Tuning a minibinder against a RelE/ParE family toxin

The target is a type II toxin-antitoxin system RelE/ParE family toxin from Rhizobiaceae.

Target sequence: MTVRLTVEAGRDLAEIARYTVTAFGVAQAMHYAALIEHAMGLLAENPLRPASRARDELRPGVRSMHLSRAAARRHAAAHVLYYHLVAGPDEAQDIVILRVLHERMEPLKRLVDANSPEKDSPP

Starting binder sequence: MKKERDAIAAKELKEQQKKVEKKAKKAGPGDDDKLLDAILDLLFEFRKKVDDAKFFMKALTFFLKVMAAR

Modelled complex:
């Protein structure tokens, strides 16, 4: 099972890295990147794991997992992975990370159809 | 195939990584924001070519190590 990123999720990860380096330094940014990679590995083992939630109200088939569920300490993470499953080669499924959003962000607006005309939306 | 295309993109990223290392050696503390911007632009361009999360996270970690080594 392969974990893939949307363009938007890649941008989210880059912005998280920028913030974390600026606010906490490079060593913390490296630790946080390792946490995110670990969380993606947990989803690859079981994308329906109990730590995740169905979020069909956002988009049919969407699930979320808070990164703190991959951390050894509570409050070690403030972001949520939003993902869904797609058919991969043969009968294998792939995990597509749709967005990586801060827990205080409204996910519905940020999962808006990529083909919609875009205007500045309120946060 | 996808794997071959990913390998080509990874090789191109490796060339860009060498340029970033050279730039990082010349950068002073006041240039950290500019170095970080350049790194993140490269990661975004890499994502346009390769959507595998493992490659993306490895590239991100490499760049962070370059910044830490200064």
């Amino acid at each position: 099972m392969t974990v893939r990123l949307t363009v938007e999720a890649g941008r989210d990860l880059a912005e998280i890295a920028r913030y974390t380096v600026t606010a906490f330094g490079v060593a913390q940014a490296m630790h946080y990147a390792a946490l995110i990679e670990h969380a993606m590995g947990l989803l690859a083992e079981n994308p329906l794991r109990p730590a995740s939630r169905a979020r069909d109200e956002l988009r049919p088939g969407v699930r979320s997992m808070h990164l703190s569920r991959a951390a050894a300490r509570r409050h070690a993470a403030a972001h949520v992975l939003y993902y869904h499953l797609v058919a991969g080669p043969d009968e294998a499924q792939d995990i597509v990370i749709l967005r990586v959003l801060h827990e205080r962000m409204e996910p519905l607006k940020r999962l808006v159809d990529a083909n919609s005309p875009e205007k500045d939306s309120p946060p | 195939m996808k794997k071959e295309r990913d390998a080509i993109a990874a090789k191109e990223l490796k060339e860009q990584q060498k340029k970033v290392e050279k730039k990082a050696k010349k950068a002073g503390p006041g240039d950290d924001d500019k170095l970080l911007d350049a790194i993140l632009d490269l990661l975004f361009e890499f994502r346009k070519k390769v959507d595998d999360a493992k490659f993306f996270m490895k590239a991100l970690t490499f760049f962070l190590k370059v910044m830490a080594a200064r």

Every structure and every change in binding described here is a computed prediction rather than a measurement.

The first step combines K11I and D51S, and the modelled interaction gets weaker. Asp51, in a binder loop, forms a salt bridge with the target's Arg4 and a backbone hydrogen bond with its Leu5. Serine keeps only the backbone bond, and the binder's Arg47 also loses a hydrogen bond to target Thr6. Position 11, in the binder's first helix, has no lasting target contact either way. The losses center on the loop, but the two mutations cannot be judged separately. The starting design remains the template, the best design so far on which each step builds.

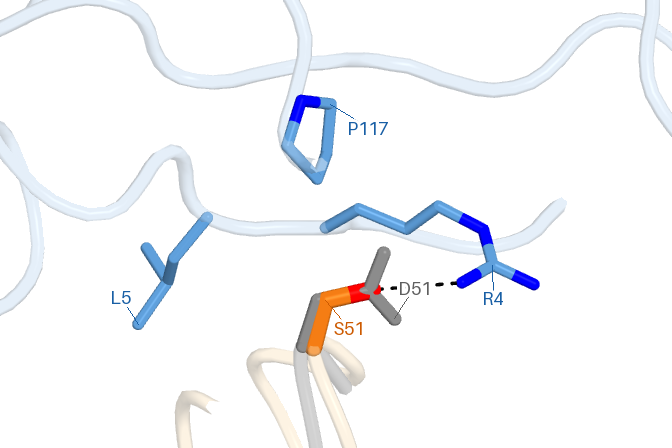
D51S beside target Arg4, Leu5 and Pro117, with the old side chain in gray, the new one in orange and target residues in blue. The close-ups each come from a single predicted structure, whose polar contacts are dashed; the discussion ignores those that don't recur across predictions.

F56W, in the binder's third helix, is expected to hurt. Phe56 rests against the target's Leu5, Gly10 and Leu13. Tryptophan reaches the same residues and no others, while binder Arg47 stops leaning on Leu5. The larger ring may crowd a site that phenylalanine already fills, and the template keeps Phe56.

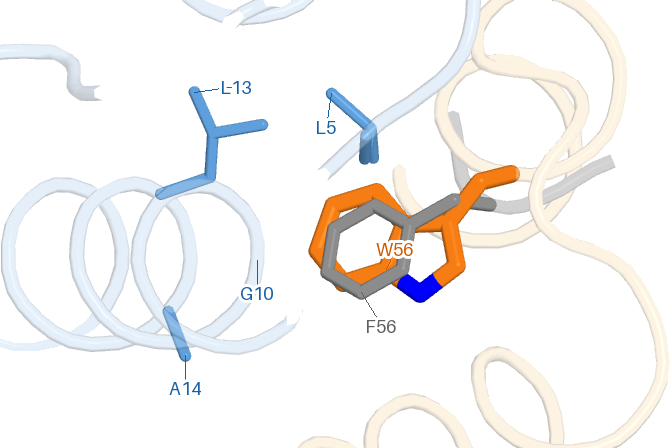
F56W with target Leu5, Gly10, Leu13 and Ala14.

With F44M, in the second helix, the design is expected to be a much stronger binder. Phe44 touches the target's Val7 and Arg11, whereas methionine lies against Gly10 and Arg11. Glycine leaves the surface of a helix exposed, and a flexible chain probably settles there more easily than a rigid ring. Elsewhere, binder Ala53 and Met57 both reach target Met40, and binder Arg5 gains a salt bridge to target Asp90, although Arg47 loses its packing against target Thr6. Such scattered changes suggest that the whole binder seats a little differently. This variant becomes the template.

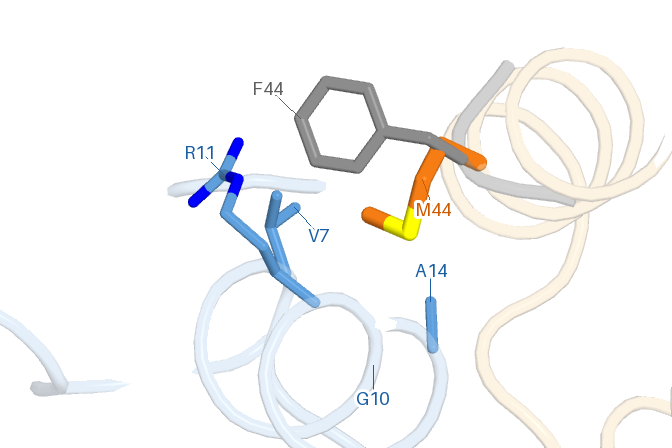
F44M with target Val7, Gly10, Arg11 and Ala14.

Pairing M44R with K48R leaves the modelled interaction about the same. Arg44 trades methionine's contacts for the target's Ala14 and a salt bridge with its Glu15, and binder Leu43 also meets Ala14. Neither lysine nor arginine at position 48 holds on to the target. Position 44 seems able to accept another flexible chain, even a charged one, but Met44 stays.

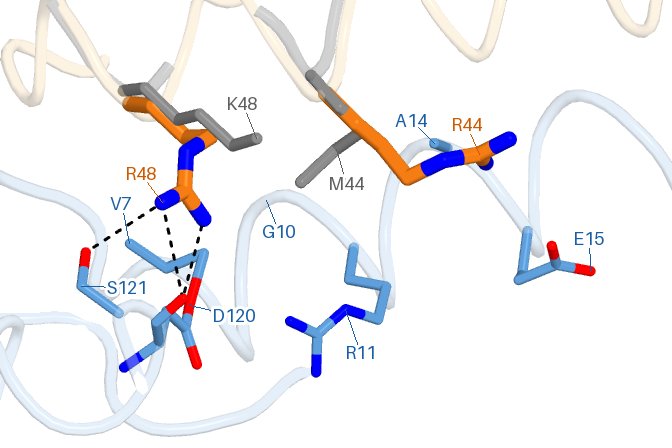
M44R and K48R, with target residues including Gly10, Arg11, Ala14 and Glu15.

K2Y and D37Y together are expected neither to help nor to hurt. Asp37, in the binder's second helix, forms a salt bridge with target Arg18, and tyrosine lies against that arginine instead. In the first helix, Tyr2 loses the faint contact that Lys2 makes with target Asp90, and the bridge from binder Arg5 to Asp90 disappears. Neither salt bridge appears essential, though the new packing may compensate. The template is unchanged.

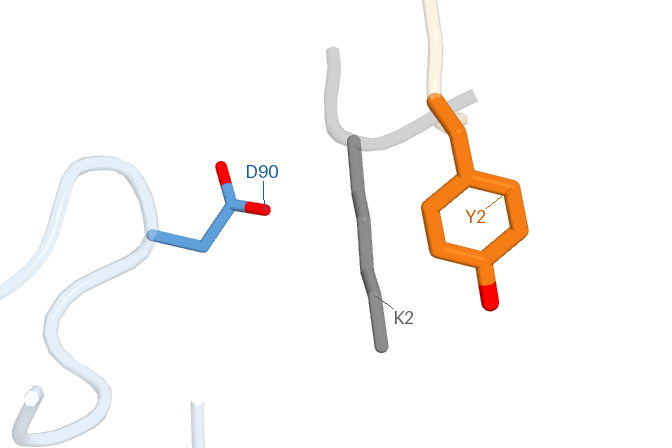
K2Y with target Asp90.

M57R is expected to give a weaker binder. From the third helix, Met57 nestles among the target's Ala33, Ile36, Glu37 and Met40. Arginine forms a salt bridge with Glu37 but abandons the nonpolar residues around it. Binder Ala53 also loses target Met40, Met67 loses target Val26, and Arg5 loses its bridge to target Asp90. A charge pair is apparently poor compensation for uncovering a hydrophobic patch, and Met57 is retained.

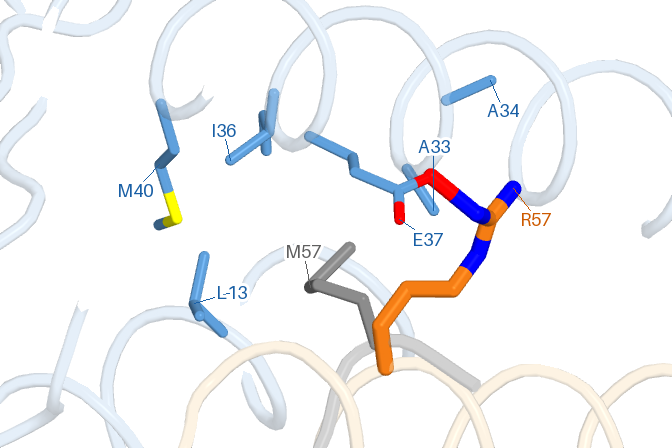
M57R, with target residues including Ala33, Ile36, Glu37 and Met40.

A68G, near the end of the third helix, makes little difference to predicted binding. Ala68 sits against target Val26, which glycine only grazes. The neighboring binder residue Met67 also loses Val26, while Leu43 picks up target Ala14. These contacts at the tip of the helix seem to contribute little. The mutation is not carried forward.

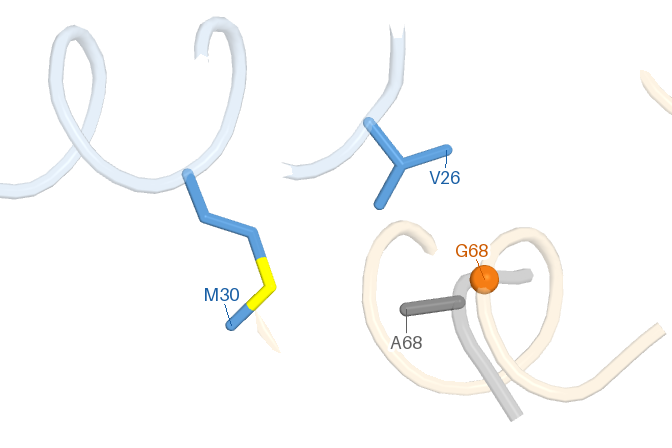
A68G with target Val26 and Met30.

After K2V and L40D, the modelled interaction is about as strong as before. Leu40, in the second helix, lies across the target's Ala14 and Arg18. Aspartate replaces this packing with a salt bridge to Arg18, and binder Leu43 comes into contact with Ala14. Val2 has no stable partner, and binder Arg5 loses its bridge to target Asp90. Arginine offers both a hydrocarbon stem and a charged tip, which may explain why either kind of neighbor serves. Neither mutation is kept.

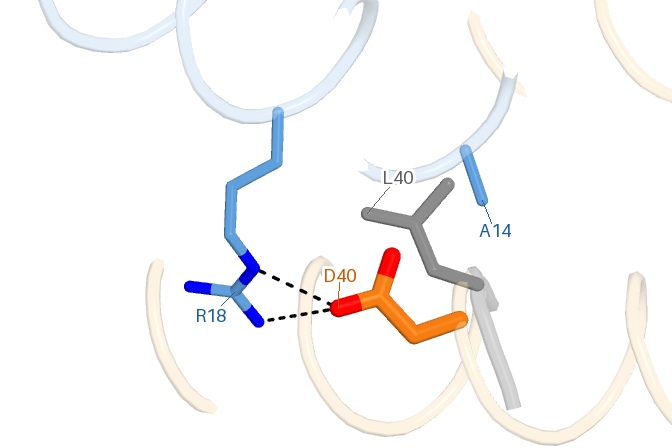
L40D with target Ala14 and Arg18.

The next step, R47Y with K48E, has no clear effect on predicted binding. Arg47, in the second helix, hydrogen-bonds to the backbone of target Leu5 and touches Val7. Tyrosine bonds to the backbone of both and lies along the target from Leu5 to Val7, while position 48 stays out of steady contact. Meanwhile, binder Ala53 and Met57 lose target Met40. The local gain may be offset by the more distant loss, and the template stands.

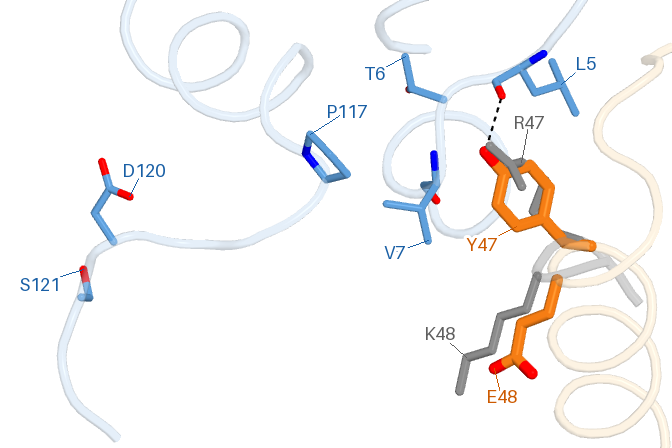
R47Y and K48E, with target residues including Leu5, Thr6 and Val7.

L43Y and A68L together are expected to hurt badly. Leu43, in the second helix, only brushes target Ala14, and tyrosine finds no lasting contact. Leu68 keeps alanine's contact with target Val26 and adds Met30. These contacts do not explain so large a loss. Both mutations add bulk, which might disturb the binder's own packing or its fit to the target, but neither is tested alone. Both are discarded.

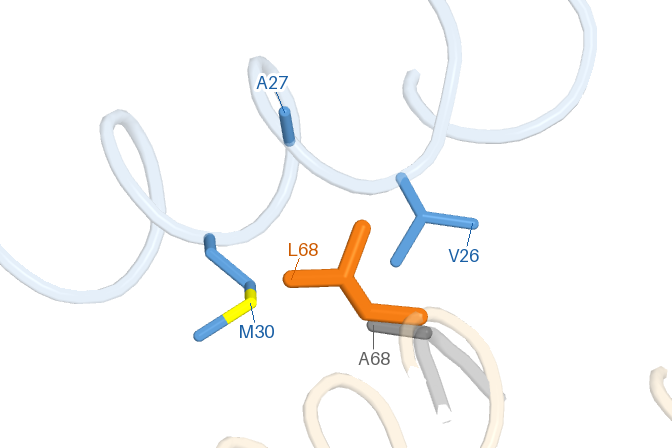
A68L with target Val26, Ala27 and Met30.

With M1S and I39L, the modelled interaction gets stronger. The binder's first residue only skims target Asp90, whether it is methionine or serine, and position 39 in the second helix has no steady target contact before or after. The contacts therefore offer no explanation. Leucine generally suits a helix better than the beta-branched isoleucine, so an effect on the binder's fold is possible, but the credit belongs to the pair. Both join F44M in the template.

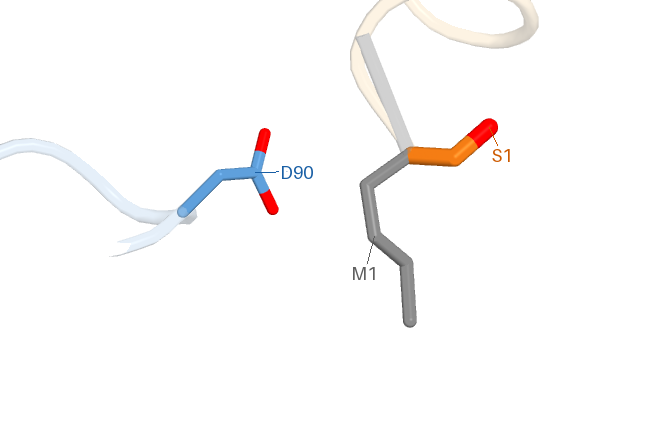
M1S with target Asp90.

L40D, now made alone on the new template, is expected to be neutral. Aspartate again exchanges packing against the target's Ala14 and Arg18 for a salt bridge with Arg18. Around it, the binder's Leu39, Met44 and Leu60 gain contacts with the target's Ala14, Val7 and Leu13, respectively. Other side chains appear to make up for the missing leucine, without a net benefit, so Leu40 remains.

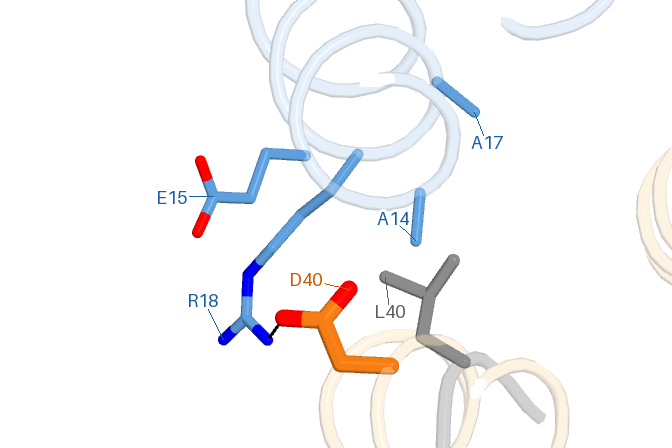
L40D with target Ala14, Glu15, Ala17 and Arg18.

R47L leaves predicted binding essentially where it was. Leucine cannot make arginine's hydrogen bond to the backbone of target Leu5, but it still touches Leu5 and Val7 and also reaches Gly10. Together with the earlier tyrosine variant, this suggests that covering this stretch of the target matters more than carrying a positive charge. The template keeps Arg47.

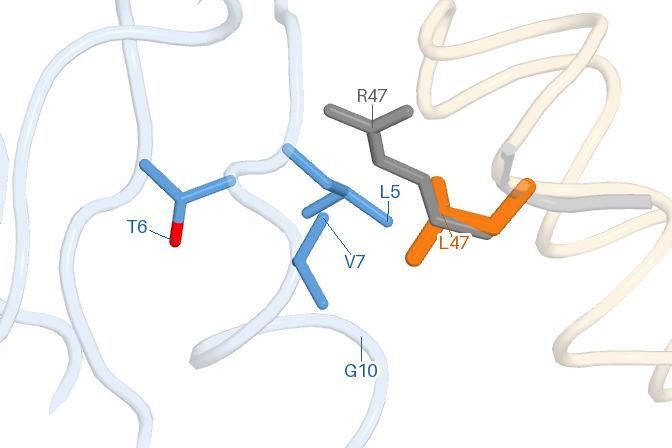
R47L with target Leu5, Thr6, Val7 and Gly10.

The A53S variant is expected to bind about as well as the template. Ala53, early in the third helix, pairs its backbone with that of target Val3 and fits against Val3, Leu5 and Met40. Serine preserves all of this and adds a hydrogen bond to the Val3 backbone. That bond may only repay the cost of taking a hydroxyl out of water. Alanine stays.

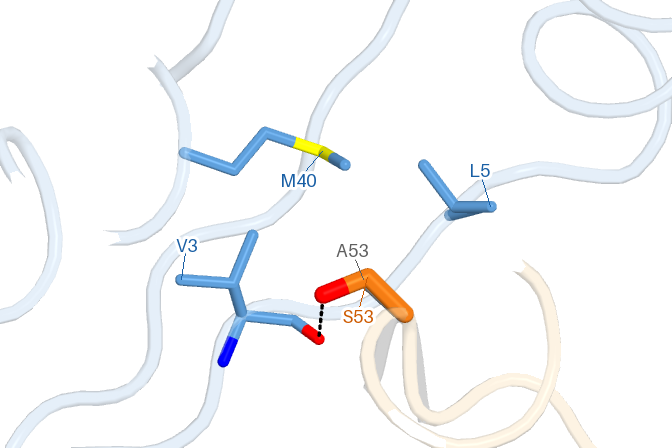
A53S with target Val3, Leu5 and Met40.

When D6E accompanies D51S, the modelled interaction holds steady. Ser51 retains the backbone bond to target Leu5 and has a hydrogen bond to target Arg4 in place of the salt bridge. Position 6, in the first helix, makes no steady contact, but nearby Lys2 now engages the target's Asp90 and Glu91. Serine at 51 is thus tolerable here. The contrast with the first step could reflect the partner mutation or the changed template. Neither mutation is adopted.

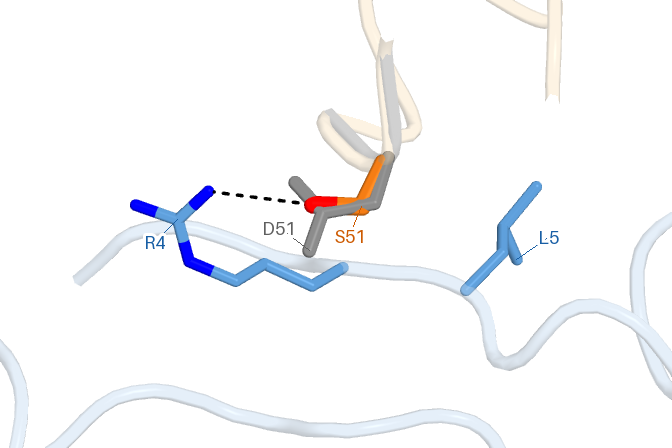
D51S with target Arg4 and Leu5.

D51Y is expected to make the binder neither stronger nor weaker. Tyrosine gives up the salt bridge but still lies against target Arg4, and it extends to the target's Ser121 and Pro122. The backbone bond to Leu5 survives, as it does with every residue tried here, so the charge at this loop position appears replaceable. Asp51 remains in the template.

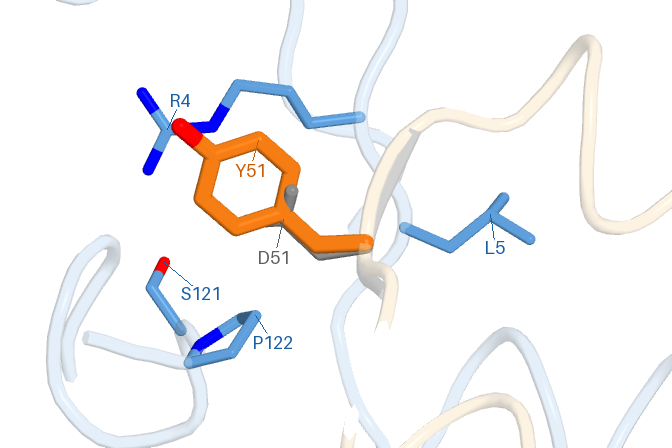
D51Y with target Arg4, Leu5, Ser121 and Pro122.

Combining E12Y in the first helix with F62Y in the third brings no appreciable change in predicted binding. Neither binder position has a persistent target contact, before or after mutation. The new tyrosines presumably have nothing on the target to engage, and they are not retained.

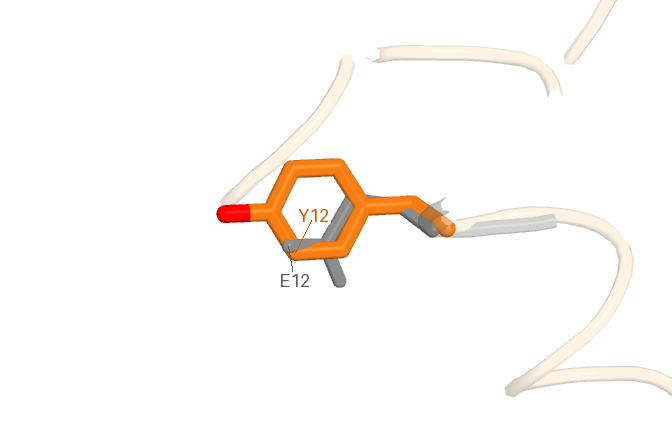
E12Y, with no target residue near enough to be drawn.

With M44L, the modelled interaction is much the same. Leucine keeps the contact with target Arg11 and touches Ala14 instead of Gly10. Methionine, leucine and arginine (the last tested alongside K48R) all fare similarly, so the large gain from F44M probably owes more to removing the aromatic ring than to anything unique to methionine. Met44 is kept.

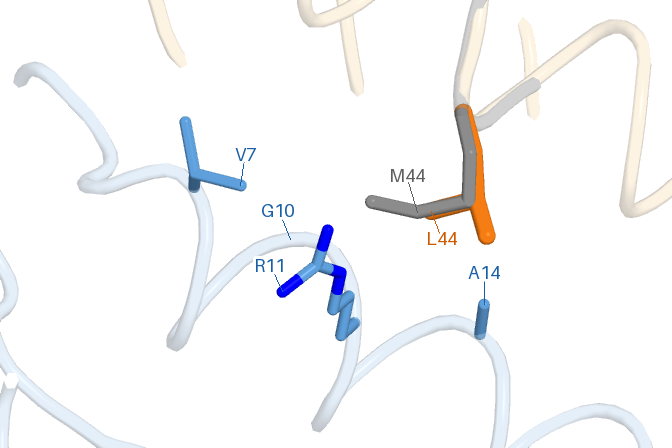
M44L with target Val7, Gly10, Arg11 and Ala14.

The best design of the series carries M1S, I39L and F44M. It is expected to be a much stronger binder than the starting design, and its interface is predicted with confidence.

Final binder sequence: SKKERDAIAAKELKEQQKKVEKKAKKAGPGDDDKLLDALLDLLMEFRKKVDDAKFFMKALTFFLKVMAAR

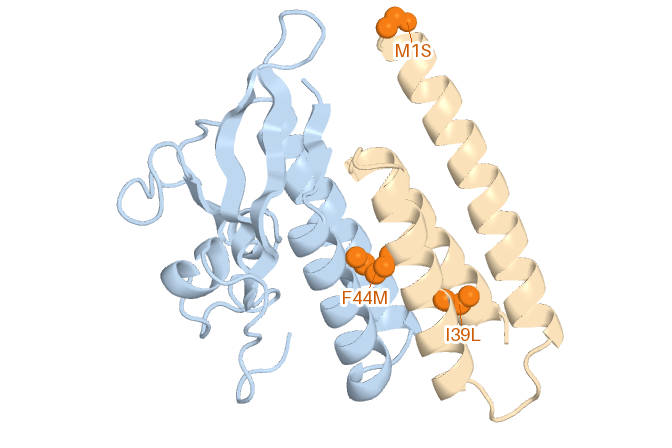
The whole final complex, with the target in pale blue, the binder in pale orange and the side chains changed by M1S, I39L and F44M as orange spheres.

The predictions favor a binder whose second and third helices cover the target with well-fitted, mostly nonpolar side chains. Binder position 44 does best with a non-aromatic chain beside target Gly10 and Arg11. Position 56 prefers phenylalanine to tryptophan against target Leu5, Gly10 and Leu13, and position 57 prefers methionine to arginine on the patch formed by target Ala33, Ile36 and Met40. Binder positions 51 and 53 hold the target strand at Leu5 and Val3 through backbone hydrogen bonds that survive the substitutions tried. Binder Leu36 and Leu64 add nonpolar contact near target Val21 and Val26, though their importance is untested.

There is more freedom at binder positions 37 and 40, where either packing or a salt bridge suits target Arg18, and at 47, where arginine, tyrosine and leucine all cover the target around Leu5 and Val7. Ser1 and Leu39 are favored as a pair, for reasons the contacts do not reveal. The predictions argue against phenylalanine at 44, a larger ring at 56, trading hydrophobic coverage for a charge at 57, and the combinations of L43Y with A68L and K11I with D51S.